# Reading a minibinder's interface one mutation at a time

The starting design is a 63-residue minibinder whose two helices lie against a helical surface of its target, a SMODS and SLOG-associating 2TM effector domain-containing protein from Gammaproteobacteria. The target sequence may cover only one domain.

Target: MSAREYSTEQAEHFKKKADHNKIESLWCFRIIMLSTLSAPLLVSLNEGIFYAKVLPSIFSAVAAFCTAWLQLRKPQELWSIYRNAQRQIEMQITHFDFNVAEYTGLDENKANEQLALNVSNLVLETNNRWTKNVPNPSNLKIESN

Starting design: DDDEEEAKELSDEFQSLVNRIISIQVRYIFFGDGDDEEETKEELLSLQFERVKVYKELAELMQ

Modelled complex:
Amino acid sequence: MSAREYSTEQAEHFKKKADHNKIESLWCFRIIMLSTLSAPLLVSLNEGIFYAKVLPSIFSAVAAFCTAWLQLRKPQELWSIYRNAQRQIEMQITHFDFNVAEYTGLDENKANEQLALNVSNLVLETNNRWTKNVPNPSNLKIESN
Amino acid sequence: DDDEEEAKELSDEFQSLVNRIISIQVRYIFFGDGDDEEETKEELLSLQFERVKVYKELAELMQ
């Protein structure tokens, strides 16, 4: 596998991850909007206790749950992380193809090694950013002794 | 780059607007109509229009 093929596969990998999180984020936003828009409409109909109080409360609870989900899983932020990783890898491929920046004056073997190093570092950095966005237990054992 | 940062800011603004809308709706549903019922409905409508605007900008950036 050439360094360029490796880099292209990693860029596509992160593109797929970004697209998954984009879809999740947009559906959450749509569900929230529909739920919170429907509640005032039901209250305005004034057709009884069920439509004026019970059903709007259920829609508000659905919206609150989806909002909490967005804050816990943060799919929009994951989309941003993966899209940024994809774009940085594509930039490295472009710099490699045109022999600019870090690839200036390198022979083919050294340019391939530099590309593989840069892209593998970007993959590692992206995985580290993902780890930081995952909620951790609030357990600070260092101070409890 | 700038697009990803702007998307995060729009997502945070969207969620902030949702929290304000839900807070108003819960107060109205459980604590009843005060003297300010029409003012509360106007505030809620204004927030919902602002949220639609934020959603449109966010969806455009993420496509």
């Amino acid at each position: 596998m050439s360094a360029r093929e490796y880099s292209t596969e990693q860029a596509e990998h992160f593109k797929k991850k970004a697209d998954h999180n984009k879809i999740e984020s947009l559906w959450c936003f749509r569900i929230i909007m529909l739920s919170t828009l429907s509640a005032p409409l039901l209250v305005s109909l004034n057709e009884g206790i069920f439509y004026a109080k019970v059903l709007p409360s259920i829609f508000s609870a659905v919206a609150a749950f989806c909002t909490a989900w967005l804050q816990l899983r943060k799919p929009q932020e994951l989309w941003s992380i993966y899209r940024n990783a994809q774009r940085q890898i594509e930039m490295q491929i472009t710099h490699f193809d045109f022999n600019v920046a870090e690839y200036t004056g390198l022979d083919e073997n050294k340019a391939n090694e530099q590309l593989a190093l840069n892209v593998s570092n970007l993959v590692l950095e992206t995985n580290n950013r993902w780890t930081k966005n995952v909620p951790n237990p609030s357990n600070l054992k260092i101070e409890s002794n | 780059d700038d697009d990803e940062e702007e998307a995060k800011e729009l997502s945070d603004e969207f969620q902030s607007l949702v929290n304000r809308i839900i807070s108003i709706q819960v107060r109205y549903i459980f604590f009843g109509d005060g003297d300010d019922e029409e003012e509360t409905k106007e505030e809620l409508l204004s927030l919902q229009f602002e949220r639609v605007k934020v959603y449109k900008e966010l969806a455009e950036l993420m496509q």

On the binder's first helix, Phe14 rests against the target's Phe29, Ile32 and Met33, while Glu4 and Lys8 face a more polar region. From the second helix, Tyr55 also touches the target's Phe29 and Met33. Binder residues Gln25, Gln48 and Arg51 hydrogen-bond to the target's Thr36.

Every structure and outcome here comes from a model's prediction, not from a laboratory measurement. Each design is made from the running best and compared with it.

## 1. Serine 11 to threonine

What does an extra methyl group do at this first-helix position?

Prediction: The design binds more tightly in the model and becomes the running best. Ser11 rests against the target's Gln76, and Thr11 keeps that contact while adding a hydrogen bond. The methyl may help orient the hydroxyl. Elsewhere, binder Gln15 loses touch with target Leu70.

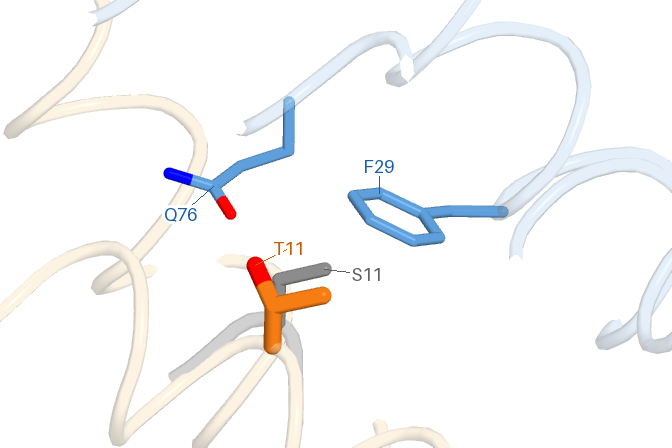
Serine 11 to threonine near target Phe29 and Gln76, with the old side chain gray, the new one orange and target residues blue. Throughout, dashed lines are the polar contacts of just the one model drawn; the description keeps to bonds found in a majority of the models.

## 2. Glutamine 25 to histidine

Can a ring stand in for this first-helix amide?

Prediction: Computed binding drops sharply. Like glutamine, His25 touches the target's Thr36 and hydrogen-bonds to its backbone, and it also reaches Pro40. No lost contact explains the drop, though a rigid ring may fit poorly here.

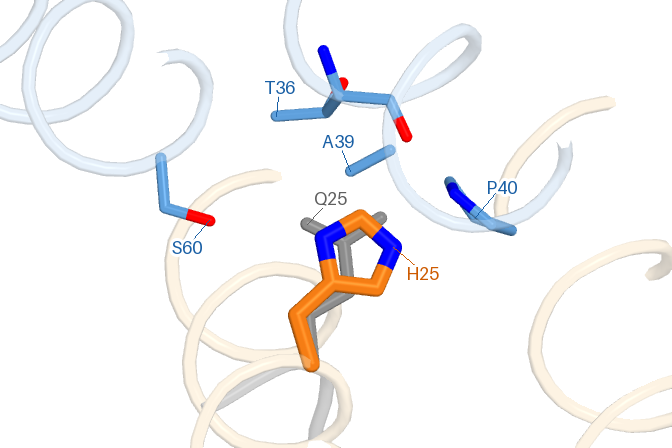
Glutamine 25 to histidine, with target Thr36, Ala39 and Pro40.

## 3. Glutamate 4 to isoleucine

How does a hydrophobic residue fare near the binder's N-terminus?

Prediction: The design underperforms in silico. Ile4 still lies against the target's Ser80 and Asn84 but cannot make glutamate's salt bridge to Arg129. A new bridge between binder Asp1 and target Arg87 apparently does not compensate.

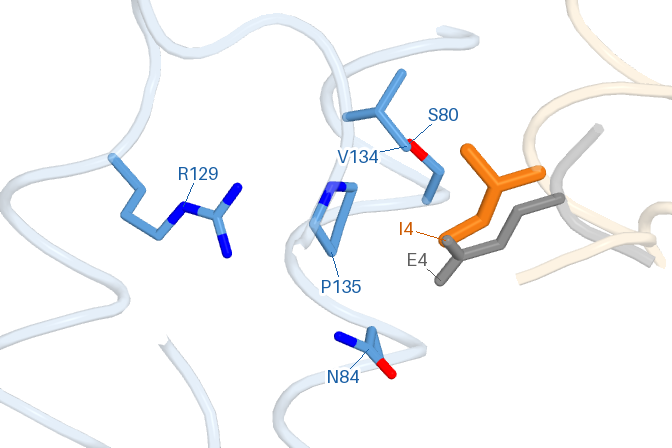
Glutamate 4 to isoleucine beside target Ser80, Asn84 and Arg129.

## 4. Glutamine 48 to glutamate

What happens when this second-helix amide becomes an acid?

Prediction: The design is expected to bind more weakly. Gln48 hydrogen-bonds to the backbone of target Thr36 and leans on Leu37, whereas Glu48 only grazes the area. Charged glutamate cannot donate a hydrogen bond to a backbone carbonyl, which probably matters here.

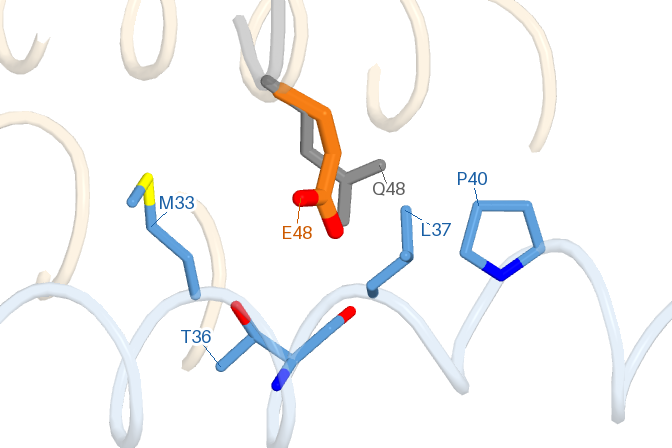
Glutamine 48 to glutamate, with target Met33, Thr36 and Leu37.

## 5. Glutamine 25 to tyrosine

How does a larger aromatic side chain do at position 25?

Prediction: The computed effect is strongly negative. Tyr25 retains the bond to the target's Thr36 backbone and adds contact with Ala39 and Pro40. However, binder Ile21 loses target Thr36, and binder Ile22 loses target Ala63. The ring may be propping the surfaces apart.

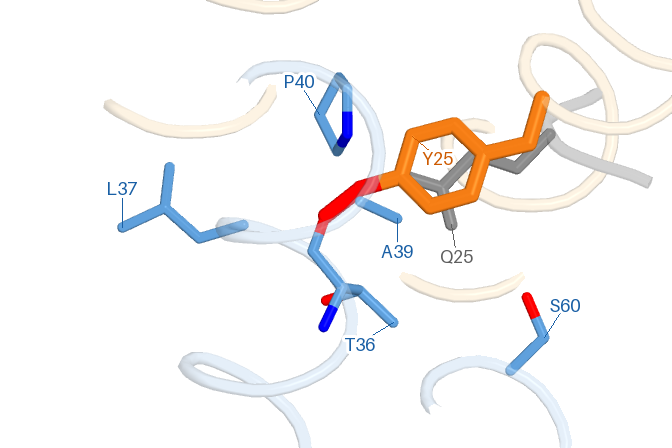
Glutamine 25 to tyrosine near target Thr36, Ala39 and Pro40.

## 6. Phenylalanine 14 to methionine

Can a flexible hydrophobic chain replace this first-helix ring?

Prediction: The design underperforms badly in silico. Phe14 sits against the target's Phe29, Ile32 and Met33, but with methionine the model cannot place the binder reliably. That suggests the patch needs the ring's broad, flat shape as well as its hydrophobicity.

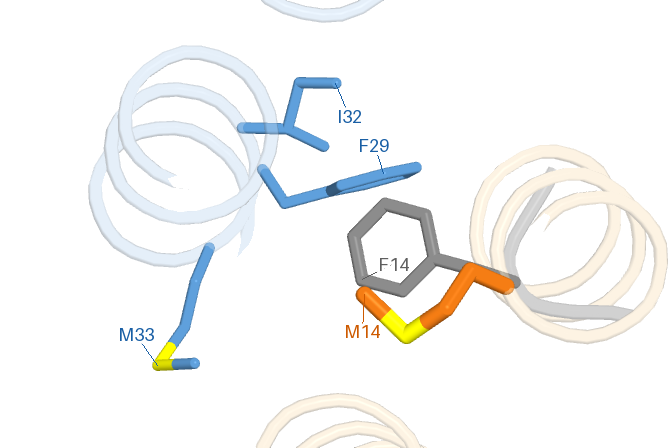
Phenylalanine 14 to methionine, with target Phe29, Ile32 and Met33.

## 7. Valine 18 to leucine

What does one more carbon do midway along the first helix?

Prediction: Computed binding falls steeply. Val18 touches the target's Ile32, and with leucine no trustworthy arrangement of the complex emerges. There are no new contacts to interpret, but the longer side chain may simply lack room.

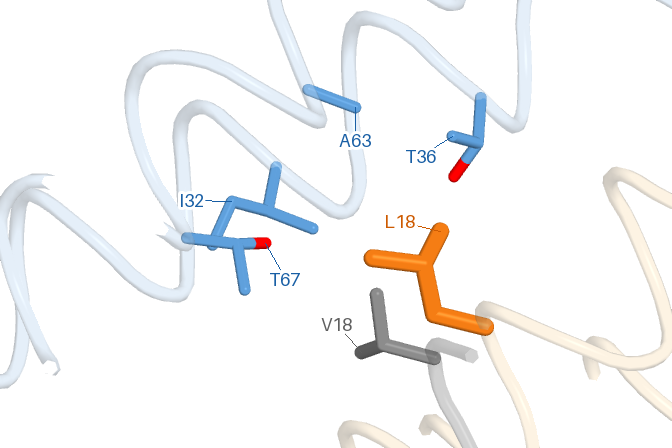
Valine 18 to leucine near target Ile32, Thr36 and Thr67.

## 8. Isoleucine 29 to leucine

Does moving a branch matter late in the first helix?

Prediction: Computed binding is about the same, so the running best stays. Ile29 rests on the target's Lys53 and Pro56 and makes a backbone hydrogen bond with Lys53. Leu29 meets Pro40 instead, while binder Tyr28 leaves target Val43. This region seems to accept more than one arrangement.

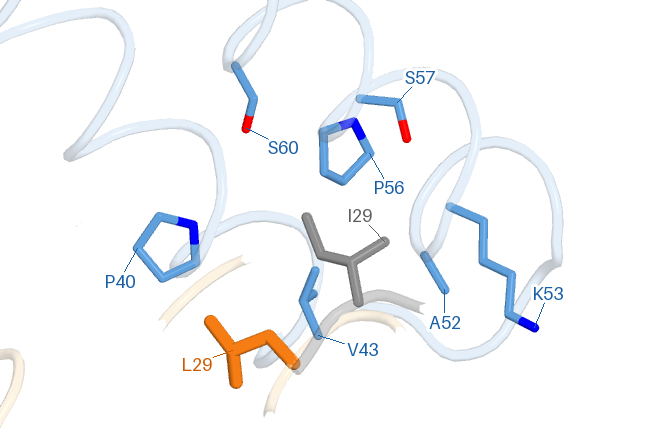
Isoleucine 29 to leucine among target Pro40, Lys53 and Pro56.

## 9. Alanine 59 to glutamate

What does a negative charge do near the end of the second helix?

Prediction: Computed binding goes up, and this design becomes the running best. Ala59 hardly reaches the target's Leu26. Glu59 lies against it and forms a salt bridge with Arg30, so its length and charge both appear useful.

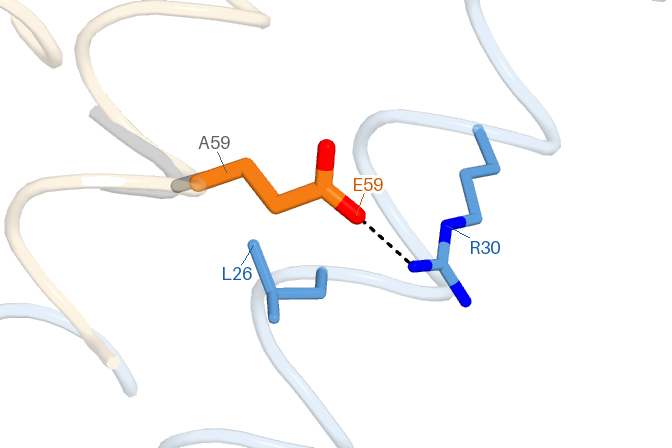
Alanine 59 to glutamate beside target Leu26 and Arg30.

## 10. Isoleucine 29 to glutamine

How does position 29 take a polar side chain?

Prediction: The computed effect is roughly neutral, and the mutation is not kept. Gln29 exchanges isoleucine's packing on target Lys53 and Pro56 for a hydrogen bond to the Lys53 backbone. Binder Ile21 and Gln25 also stop packing against target Thr36. The gains and losses may cancel.

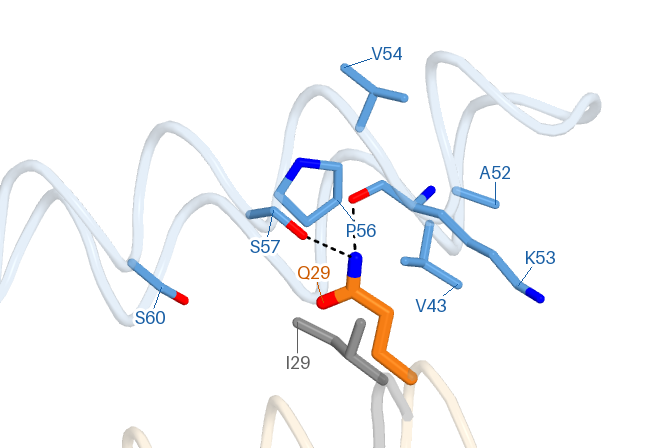
Isoleucine 29 to glutamine, with target Lys53 and Pro56.

## 11. Glutamine 48 to asparagine

What if the amide at position 48 sits on a shorter arm?

Prediction: The design is predicted to bind more weakly. Asn48 loses the bond to the target's Thr36 backbone and only brushes Leu37. Together with the glutamate result, this suggests that the position needs both a hydrogen-bond donor and enough reach.

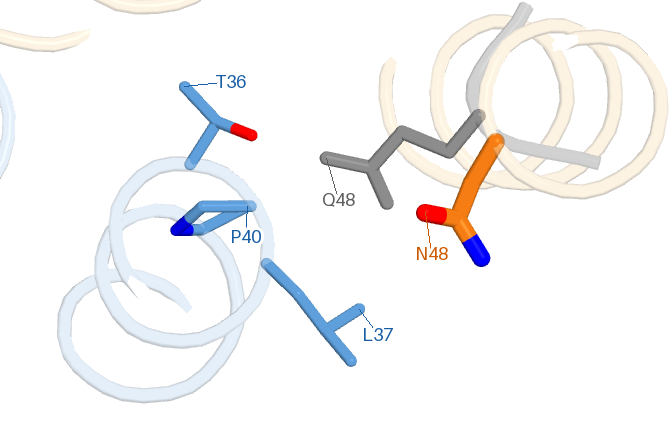
Glutamine 48 to asparagine near target Thr36 and Leu37.

## 12. Phenylalanine 14 to arginine

How does a long, positively charged side chain fare at position 14?

Prediction: Computed binding goes down a long way. As with methionine, the model finds no dependable placement. Arginine removes the ring from the target's Phe29, Ile32 and Met33 and would probably bring a charge into that nonpolar patch.

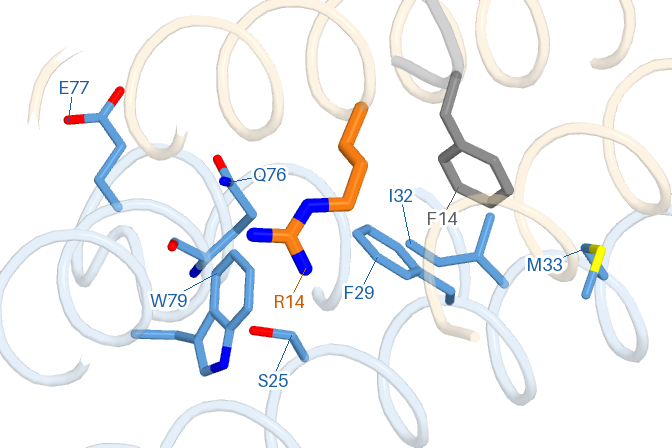
Phenylalanine 14 to arginine, laid onto the earlier design's pose, with target Phe29, Ile32 and Met33.

## 13. Glutamine 25 to asparagine

What does shortening the amide do at position 25?

Prediction: The design outperforms the running best in silico and replaces it. Asn25 keeps the bond to the target's Thr36 backbone, while its packing shifts from Thr36 to Pro40. Binder Tyr28 gains contact with target Pro40 and a hydrogen bond to Ser44. A compact amide may let the helix settle where rings could not.

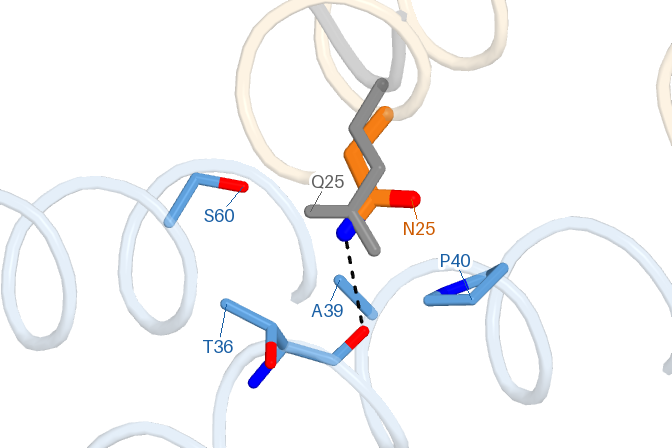
Glutamine 25 to asparagine, with target Thr36 and Pro40.

## 14. Isoleucine 22 to tyrosine

What happens with an aromatic ring at this first-helix position?

Prediction: The computed effect is negative. Ile22 sits over the target's small Ala63 and Ala64, whereas Tyr22 lies against Ser60. Binder Ile21 and Ile29 lose their packing on target Thr36 and Lys53, respectively, hinting that the ring disturbs the helix's fit.

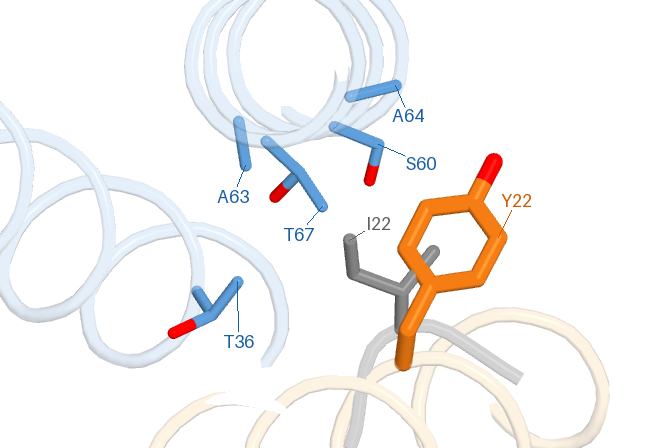
Isoleucine 22 to tyrosine near target Ser60, Ala63 and Ala64.

## 15. Threonine 11 to isoleucine

Can position 11 trade its hydroxyl for more hydrocarbon?

Prediction: The design is expected to bind far more weakly. In the running best, Thr11 touches the target's Phe29 and Gln76. Ile11 keeps only Gln76, and binder Glu4 loses contact with target Ser80. A small, hydroxyl-bearing residue seems better suited to this partly polar spot.

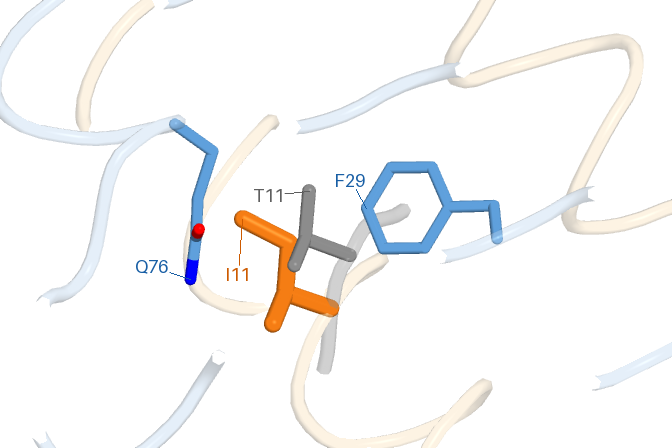
Threonine 11 to isoleucine beside target Phe29 and Gln76.

## 16. Glutamate 59 to isoleucine

How does hydrophobic bulk compare with charge at position 59?

Prediction: Computed binding goes down. Ile59 touches the target's Leu26 but gives up the salt bridge to Arg30, and binder Tyr55 loses its hydrogen bond to that arginine too. Glutamate's advantage therefore probably owes much to its charge.

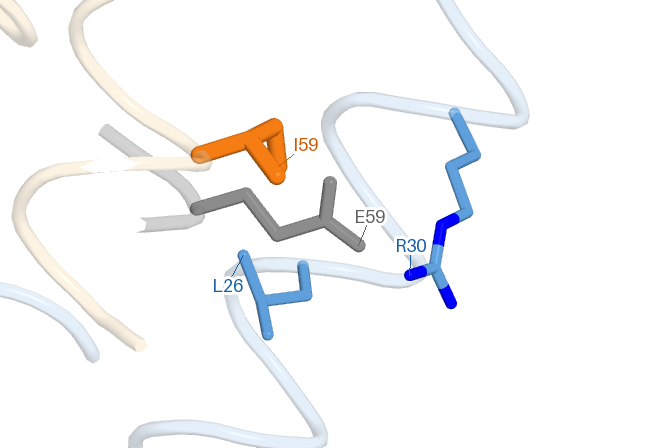
Glutamate 59 to isoleucine, with target Leu26 and Arg30.

## 17. Tyrosine 28 to histidine

What does a smaller ring do late in the first helix?

Prediction: The design performs about equally in silico, leaving the running best unchanged. His28 keeps contact with the target's Val43 but loses Pro40 and the hydrogen bond to Ser44. Far away, binder Leu61 gains a backbone hydrogen bond with target Arg83. Tyrosine's extra contacts appear dispensable.

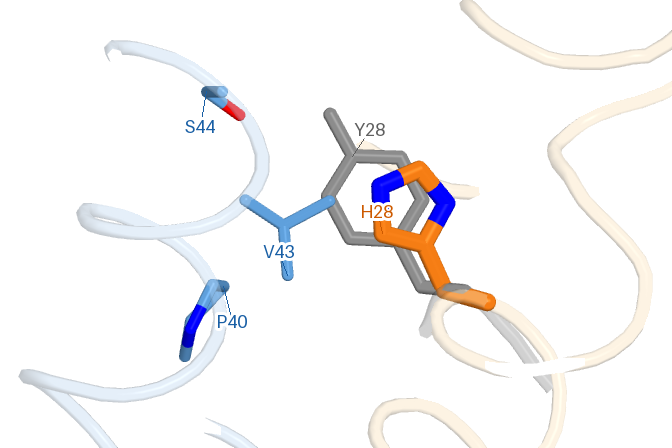
Tyrosine 28 to histidine near target Pro40, Val43 and Ser44.

## 18. Valine 18 to serine

How does a small polar residue fare at position 18?

Prediction: The computed effect is positive, making this the running best. Ser18 only skims the target's Ile32, which valine packs against. Binder Ile22 gains contact with target Thr36, while binder Gln48 loses target Leu37. These contacts do not clearly explain the gain, but relief of crowding would fit the leucine result too.

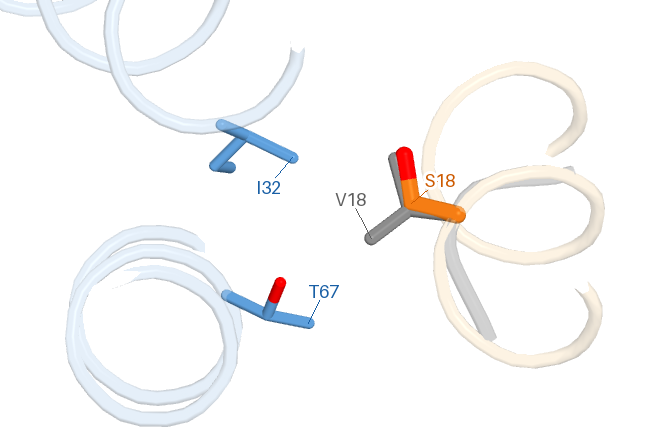
Valine 18 to serine beside target Ile32 and Thr67.

## 19. Leucine 45 to serine

What follows from shrinking this second-helix hydrophobic residue?

Prediction: Computed binding is essentially unchanged, and the mutation is not kept. Neither side chain makes lasting contact with the target, which probably explains the indifference. Binder Gln48 regains target Leu37 without evident benefit.

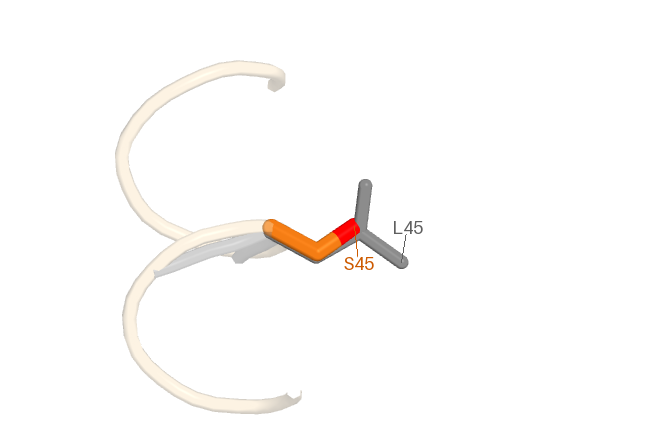
Leucine 45 to serine, with no target residue close enough to be drawn.

## What this target wants from a binder

The best design overall is design 18, which carries serine 11 to threonine, valine 18 to serine, glutamine 25 to asparagine and alanine 59 to glutamate. It is predicted to bind far more tightly than the starting design, and its modelled interface is confident.

Final design: DDDEEEAKELTDEFQSLSNRIISINVRYIFFGDGDDEEETKEELLSLQFERVKVYKELEELMQ

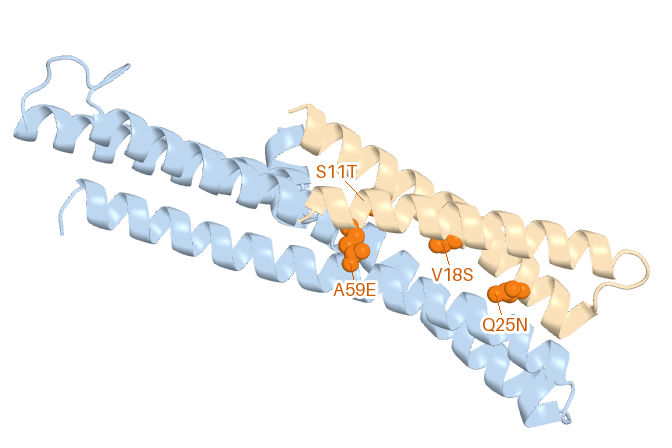
The final complex, with the target pale blue, the binder pale orange and side chains that differ from the start as orange spheres.

The predictions favor phenylalanine at binder position 14, against the target's Phe29, Ile32 and Met33. Binder Arg51, Tyr55 and Leu58 also cover this patch, though their importance is untested. Around the target's Thr36, the model prefers amides of the appropriate length for reaching the backbone: asparagine at binder position 25 and glutamine at 48.

Toward the ends of the interface, the predictions favor glutamates at binder positions 4 and 59, paired with the target's Arg129 and Arg30. Along the first helix, they favor modest side chains: threonine at 11, serine at 18 and isoleucine at 22. Positions 28, 29 and 45 tolerate the substitutions tried.

The computed results argue against rings at binder positions 22 and 25, larger hydrophobic residues at 11 and 18, and removing the ring at 14, the amide at 48 or either paired glutamate.